The EIIA type-1 domain of the Escherichia coli PTS system beta-glucoside-specific EIIBCA component poses a mixed chemical problem. The site combines hydrophobic side chains, strand backbone that needs hydrogen-bond partners, and scattered charges, so a binder has to cover the greasy parts without stranding the polar ones.

Target sequence: DTTFASGLLGKGIAILPSVGEVRSPVAGRIASLFATLHAIGIESDDGVEILIHVGIDTVKLDGKFFSAHVNVGDKVNTGDRLISFDIPAIREAGFDLTTPVLISN

Starting 70-residue minibinder: DKAEEILKNAVEIGFPDVENVEPLFDDSKKPYIKDPLEHLIEFYRQTGNTEKAKKYEKLYKKIFGKPYNQ

Structure prediction before any mutation:
């Protein structure tokens, strides 16, 4: 779609994870971590902003079944563990684990 | 392209095991785009970055045909 390709949305993919762990795709710094622990923002060393949002509507879980291993401002390297989540429990609670990964700038 | 490299790393490194990967950028993916956009708007509002908040509010309205009202 030309509207989406114009850069208005940035670039992104939808990942369906089968293991409940998110690791950093870049070297950079944690720019945001939502209190509900399902979404994390990273700014790469090159200034690229990445948002990883675990699942659909999973903010409603209010942090249940999620654990964070980093804090805002932490320096991270590619492969560092960020968030763990309990896939069976989240699915049993009725939530879709499809995970958008979005380049936001 | 840095964005493409980062998305590749997300698939290959960011998730230890991946069942499926799809592009976000078509109409069938609007539900997947909705939550991230809402969270970006709320994040930038809460952190006082009104410029970025307004940018994503305008984008939200363009995509969904109505303003984000939370």
């Amino acid at each position: 779609d030309t509207t989406f390709a114009s850069g208005l949305l940035g670039k992104g993919i939808a990942i369906l994870p089968s293991v409940g762990e998110v690791r950093s795709p870049v070297a950079g710094r944690i720019a945001s971590l939502f209190a509900t622990l399902h979404a994390i923002g990273i700014e790469s060393d090159d200034g690229v902003e990445i948002l990883i949002h675990v699942g659909i509507d999973t903010v409603k879980l209010d942090g249940k079944f999620f654990s964070a291993h980093v804090n805002v401002g932490d320096k991270v390297n590619t492969g560092d563990r960020l968030i763990s989540f309990d896939i069976p429990a989240i699915r049993e609670a009725g939530f879709d684990l499809t995970t958008p990964v979005l380049i936001s700038n | 392209d840095k964005a493409e490299e980062i998305l590749k790393n997300a698939v290959e490194i960011g998730f230890p095991d991946v069942e499926n990967v799809e592009p976000l950028f078509d109409d069938s993916k609007k539900p997947y785009i909705k939550d991230p956009l809402e969270h970006l708007i709320e994040f930038y509002r809460q952190t006082g970055n009104t410029e970025k908040a307004k940018k994503y509010e305008k984008l939200y309205k363009k995509i969904f045909g109505k303003p984000y009202n939370q």

All structures and binding outcomes here are computed, so experiments could tell a different story. Each variant is built on the current lead, the best design up to that point, and compared with it.

## Variant 1: L40M

With L40M, predicted binding holds about steady, and the starting design remains the lead. In binder helix 2, leucine lies against target L51 and S104. Methionine keeps the first and trades the second for target F34, which looks like an even exchange between similarly sized hydrophobic side chains.

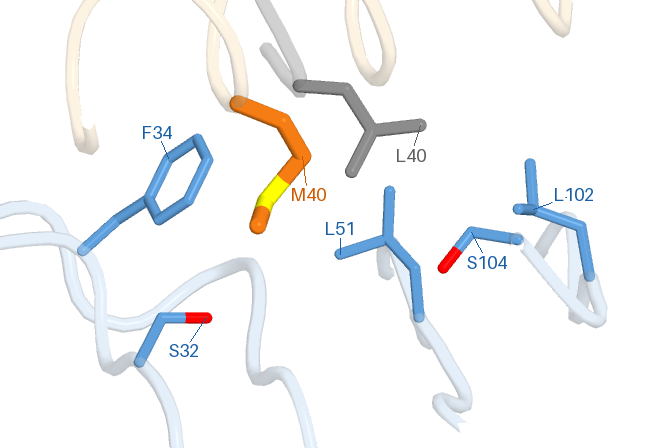
L40M near target F34, L51 and S104, with the old side chain gray, the new one orange and target residues blue. These views use one predicted model apiece and draw its polar contacts as dashes; only those that persist from model to model count as bonds in the text.

## Variant 2: H39G/L40M/Y56I

H39G/L40M/Y56I is predicted to bind slightly more tightly and becomes the current lead. In helix 2, binder H39 contacts target F34 and V59 and hydrogen-bonds to target H38 and H53, whereas glycine only grazes F34. Binder M40 retains target L51, and Y56I in helix 3 loosens the contact with target S104. These losses don't explain the gain, and no single substitution can take credit.

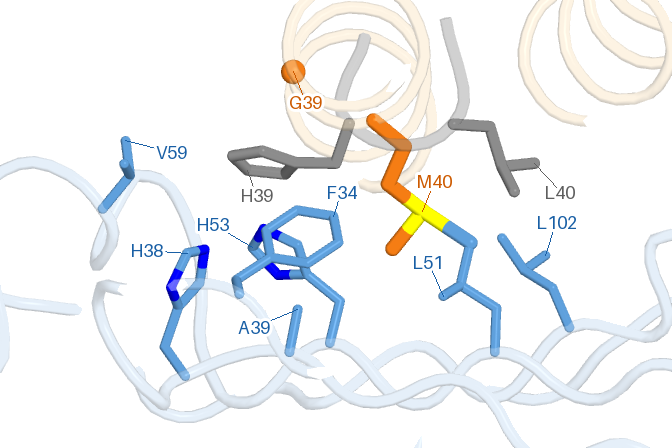
L40M and H39G near target F34, H38, L51, H53 and V59.

## Variant 3: E22I/L24W/P36N

Modelled binding by E22I/L24W/P36N slightly trails the current lead, so it is dropped. In the binder's long loop, I22 keeps the backbone hydrogen bond to target A14, while W24 reaches target L9 but loses its backbone bond to target G12. In helix 2, N36 keeps target P100 but leaves H53. The whole binder also shifts and loses its bond to target R23, so weaker backbone pairing may outweigh the added packing.

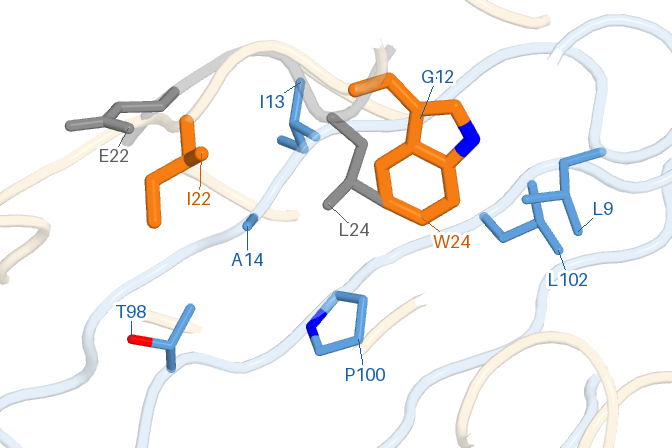
L24W and E22I beside target L9, G12, I13, A14 and P100.

## Variant 4: I33L

I33L is predicted to strengthen binding and is carried forward. Isoleucine at this helix 2 position has no consistent partner, while leucine brushes target L102. Nearby, binder D35 gains contact with target H53, and binder P36 with target L102. Leucine branches farther from the backbone and generally suits helices better, so it may help this helix settle onto the surface.

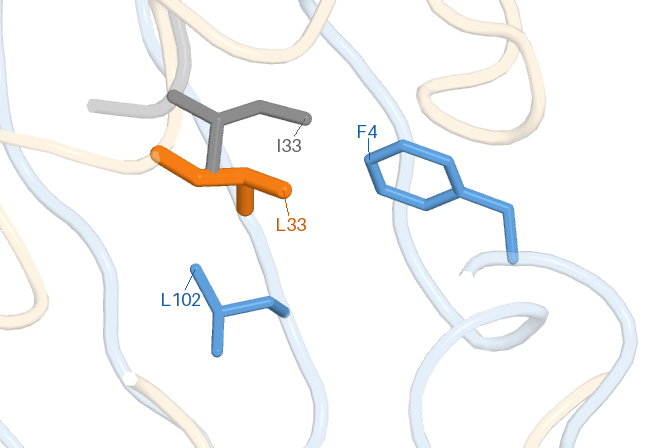
I33L with target F4 and L102.

## Variant 5: P16S

Set against the current lead, P16S is a weaker binder in the model and is discarded. Proline, early in the binder's long loop, rests against target V19 and E21, while serine makes no lasting contact. The ring probably provides both nonpolar surface and a restrained backbone, neither of which serine can match.

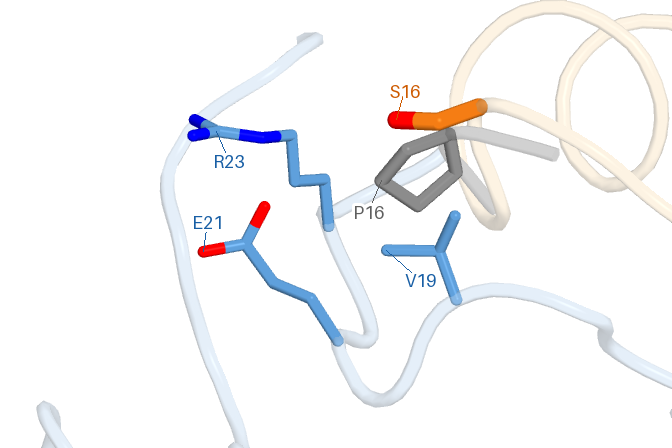
P16S near target V19, E21 and R23.

## Variant 6: G14A/P31K

With G14A/P31K, computed binding improves, and both substitutions join the lead. At the end of binder helix 1, alanine preserves the backbone hydrogen bond to target R23 and adds contact with target P25. Binder position 31 in helix 2 has no regular partner before or after. The added methyl is the more visible explanation, although it is never tested alone.

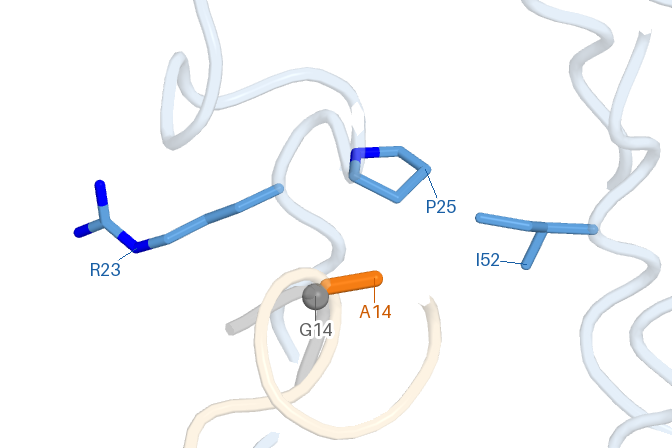
G14A near target R23, P25 and I52.

## Variant 7: F15M/L24M/Y32Q

F15M/L24M/Y32Q is expected to bind far more loosely, and the lead stands. In the lead, binder loop residue F15 nestles among target I15, P17, V22, I52 and T99. Binder L24 lies along the target's G12 strand, and binder Y32 in helix 2 meets target I56 and T98. The variant cannot be placed reliably, so its contacts are unknown. Losing both aromatic rings is a plausible cause.

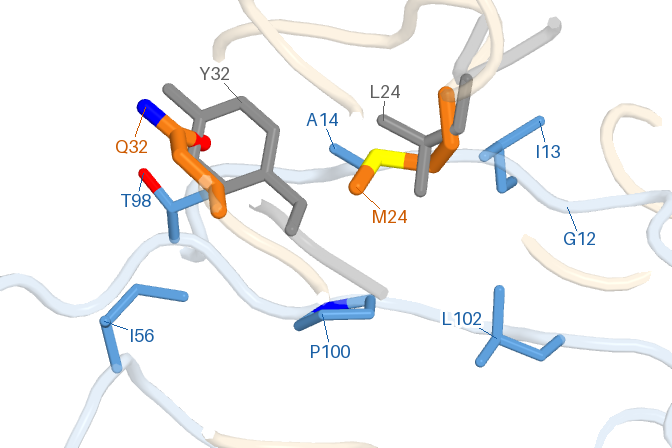
L24M and Y32Q with target G12, I13, I56, T98 and P100.

## Variant 8: N20A/V21Y/P36I

Predicted binding by N20A/V21Y/P36I resembles that of the current lead, which stays. In the binder loop, A20 keeps the backbone bond to target L16, and Y21 covers target I13 and I15 as valine does. Binder I36 retains target P100 but exchanges H53 and L102 for L9. Much of the interface is preserved, which may explain the tolerance.

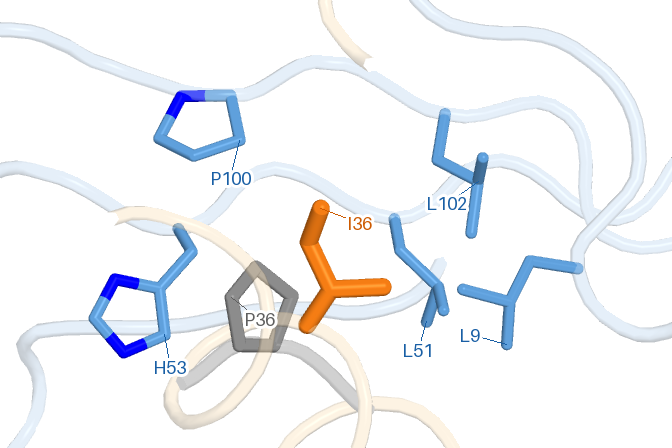
P36I among target L9, H53, P100 and L102.

## Variant 9: F25D/K58A/P67D

F25D/K58A/P67D is predicted to strengthen binding, and all three substitutions are kept. Binder loop residue F25 leans on target K11 and G12, whereas aspartate finds no stable partner. Binder positions 58 in helix 3 and 67 in the tail make no persistent target contact in either form. Elsewhere, binder Y32 gains target A14, and hydrogen bonding to target S18 partly passes from binder D17 to E19. The cause of the improvement remains unclear.

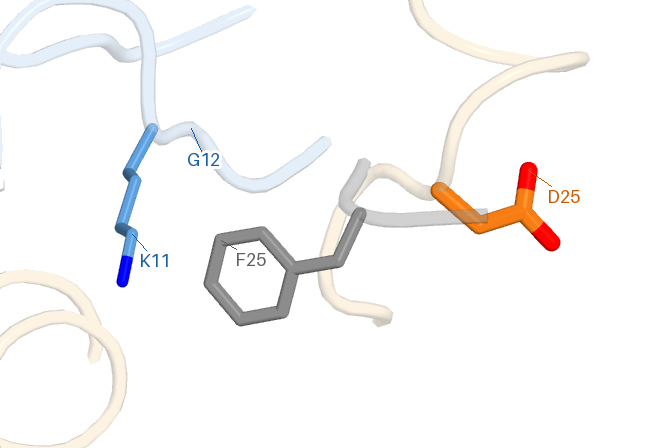
F25D beside target K11 and G12.

## Variant 10: V18Q/K29L

Against the current lead, V18Q/K29L is a far weaker predicted binder and is set aside. Binder loop position 18 still meets target I15, but now presents a polar amide to a hydrocarbon side chain. In helix 2, K29 skims target G10 and K11, while leucine contacts target L8. Binder P16 also loses target V19 and E21. The polarity mismatch may unsettle the loop, though either substitution could be responsible.

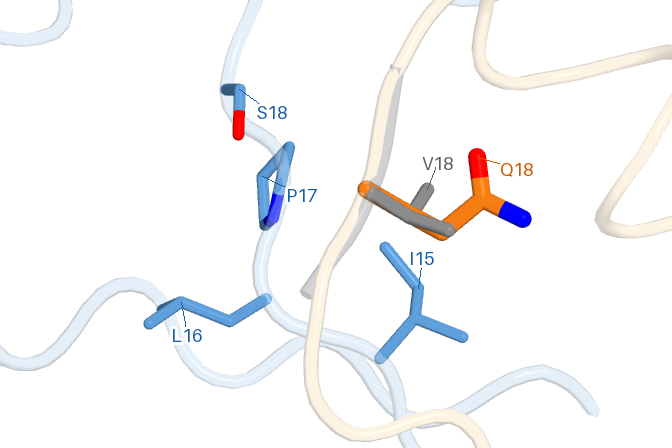
V18Q near target I15, L16, P17 and S18.

## Variant 11: A3Q

With A3Q, modelled binding deteriorates, so alanine stays. Near the start of binder helix 1, alanine sits against target K11. Glutamine contacts target L8 instead, and binder L7 loses target L102. The longer, polar side chain may keep this end of the helix from seating as closely.

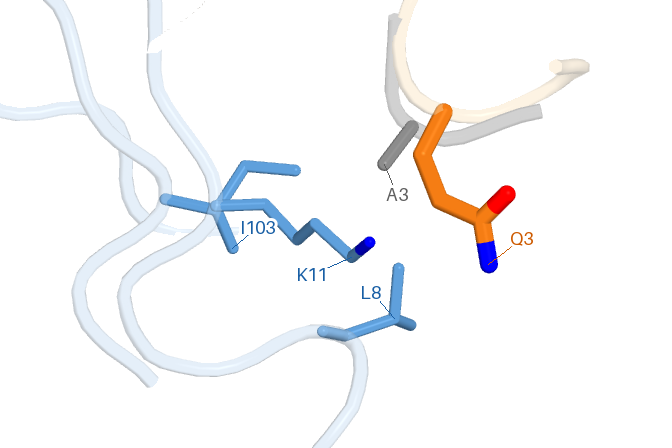
A3Q with target L8, K11 and I103.

## Variant 12: D35K

D35K is computed to bind far more loosely and is rejected. Binder D35 in helix 2 sits close to target D57, so reversing its charge looks attractive on paper. Yet lysine makes only glancing contact there, with no salt bridge, and binder L7 loses target V101 and L102. The local contacts don't account for so large a penalty, but they show that an apparent repulsion is an unreliable guide.

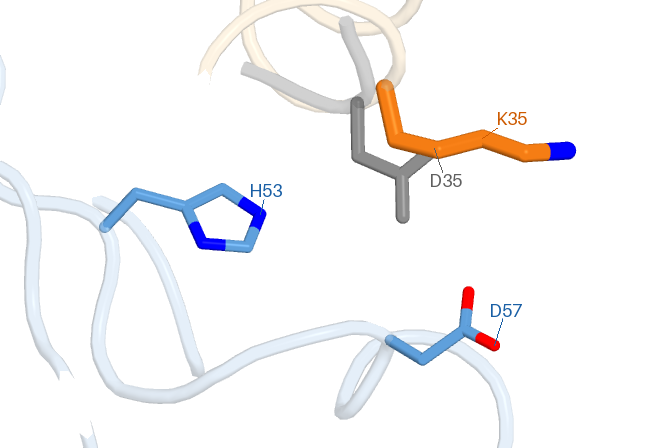
D35K near target H53 and D57.

## Variant 13: A14I/P23M

Predicted binding by A14I/P23M falls far behind the current lead, and neither substitution is kept. Binder I14 holds the backbone bond to target R23 and reaches beyond target P25 to I52 and V101. Loop residue M23 engages target I13, which proline only brushes. Meanwhile, binder L7 loses target L102 and I103, and binder V11 loses target V101. The bulkier isoleucine may displace helix 1, although removing the loop proline could also matter.

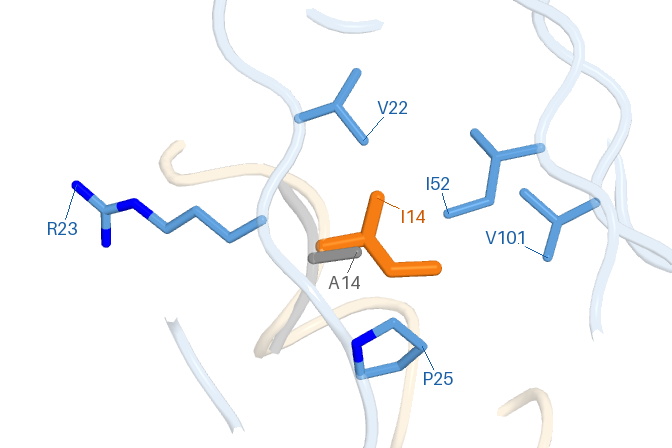
A14I among target R23, P25, I52 and V101.

## Variant 14: V11I/V21M/G39M

V11I/V21M/G39M is predicted to weaken binding, leaving the lead unchanged. Binder I11 in helix 1 adds target I13, binder M21 keeps target I13 and I15, and binder M39 reaches target F34 and V59. However, binder L7 loses target V101 and L102, and binder A10 loses target P25. The extra bulk seems to buy local contact at the expense of existing helix 1 packing.

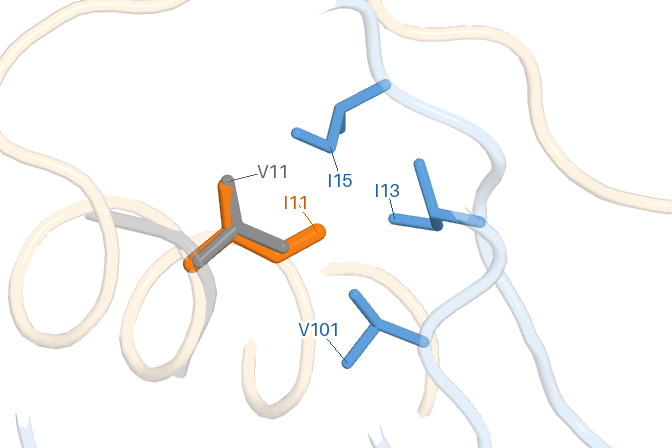
V11I with target I13, I15 and V101.

## Variant 15: F15L/P36Q/K55Y

Compared with the current lead, F15L/P36Q/K55Y is a far weaker binder in the model and is dropped. In the lead, binder F15 fills its hydrophobic pocket, binder P36 meets target H53, and binder K55 in helix 3 grazes target L9. The variant yields no trustworthy bound arrangement. Both variants that replace F15 end this way, which implicates the ring without isolating it.

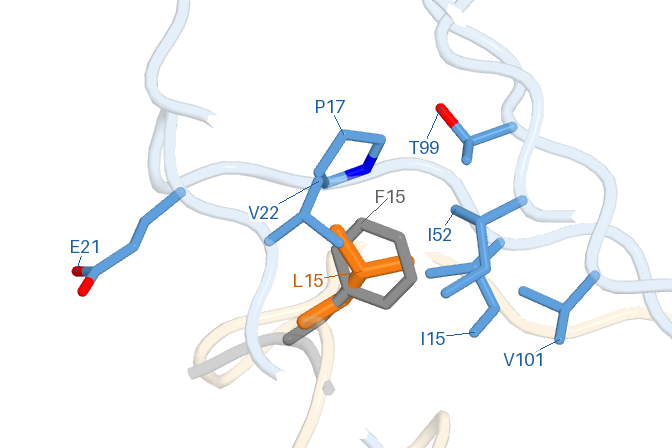
F15L with target I15, P17, V22, I52, T99 and V101.

## Variant 16: D17E/N20A/E22Q

With D17E/N20A/E22Q, computed binding deteriorates sharply, and the lead is retained. Binder loop positions 17 and 22 keep their backbone bonds to target S18 and A14. Binder E17 adds hydrogen bonding to target S18 and contact with target V19, while binder A20 forms a backbone bond to target L16. Farther off, binder A3 loses target K11, and binder L7 loses target G12 and V101. The contacts at the substituted positions don't explain the drop.

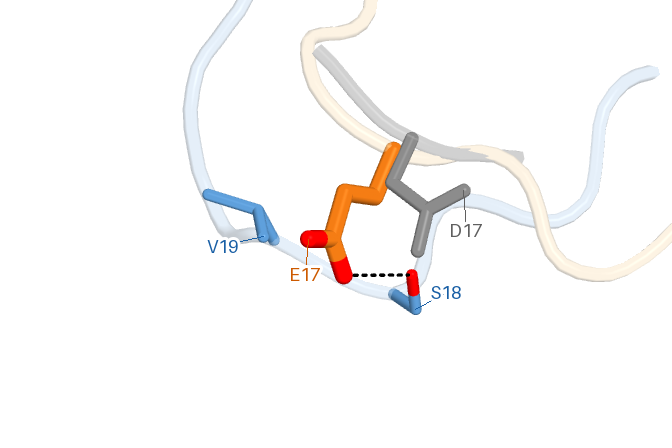
D17E beside target S18 and V19.

## What this target wants

The best design is variant 9, which carries G14A/F25D/P31K/I33L/H39G/L40M/Y56I/K58A/P67D. It is predicted to bind far better than the start, with a confidently modelled interface.

Final sequence: DKAEEILKNAVEIAFPDVENVEPLDDDSKKKYLKDPLEGMIEFYRQTGNTEKAKKIEALYKKIFGKDYNQ

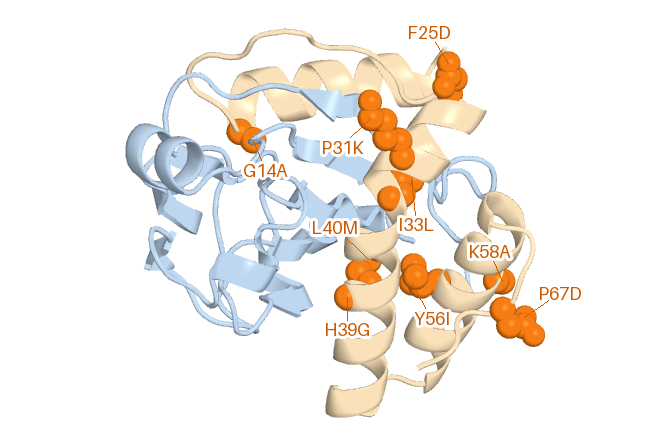
The whole final complex, with the target pale blue, the binder pale orange and side chains that differ from the start as orange spheres.

The predictions favor a binder that pairs its backbone with the target and surrounds that pairing with well-fitted hydrophobic side chains. Binder positions 14, 17, 19, 22 and 24 bond to the backbone of target R23, S18, L16, A14 and G12, respectively. Binder L7 and V11 cover the hydrophobic strands, F15 occupies the pocket around target V22 and I52, and Y32 and M40 anchor helix 2. Salt bridges link binder D1 to target K11, and binder K52 to target E43 and E49.

Single substitutions support alanine at binder position 3, proline at 16, leucine at 33 and aspartate at 35, with leucine or methionine at 40. Combined substitutions suggest, less firmly, alanine at 14, an aromatic ring at 15 and a nonpolar side chain at 18. The predictions argue against adding bulk along helix 1, making position 35 a lysine, and assuming that conservative loop substitutions are harmless. Check binder L7 after any change, since several variants predicted to bind more weakly gain local contacts while loosening its packing.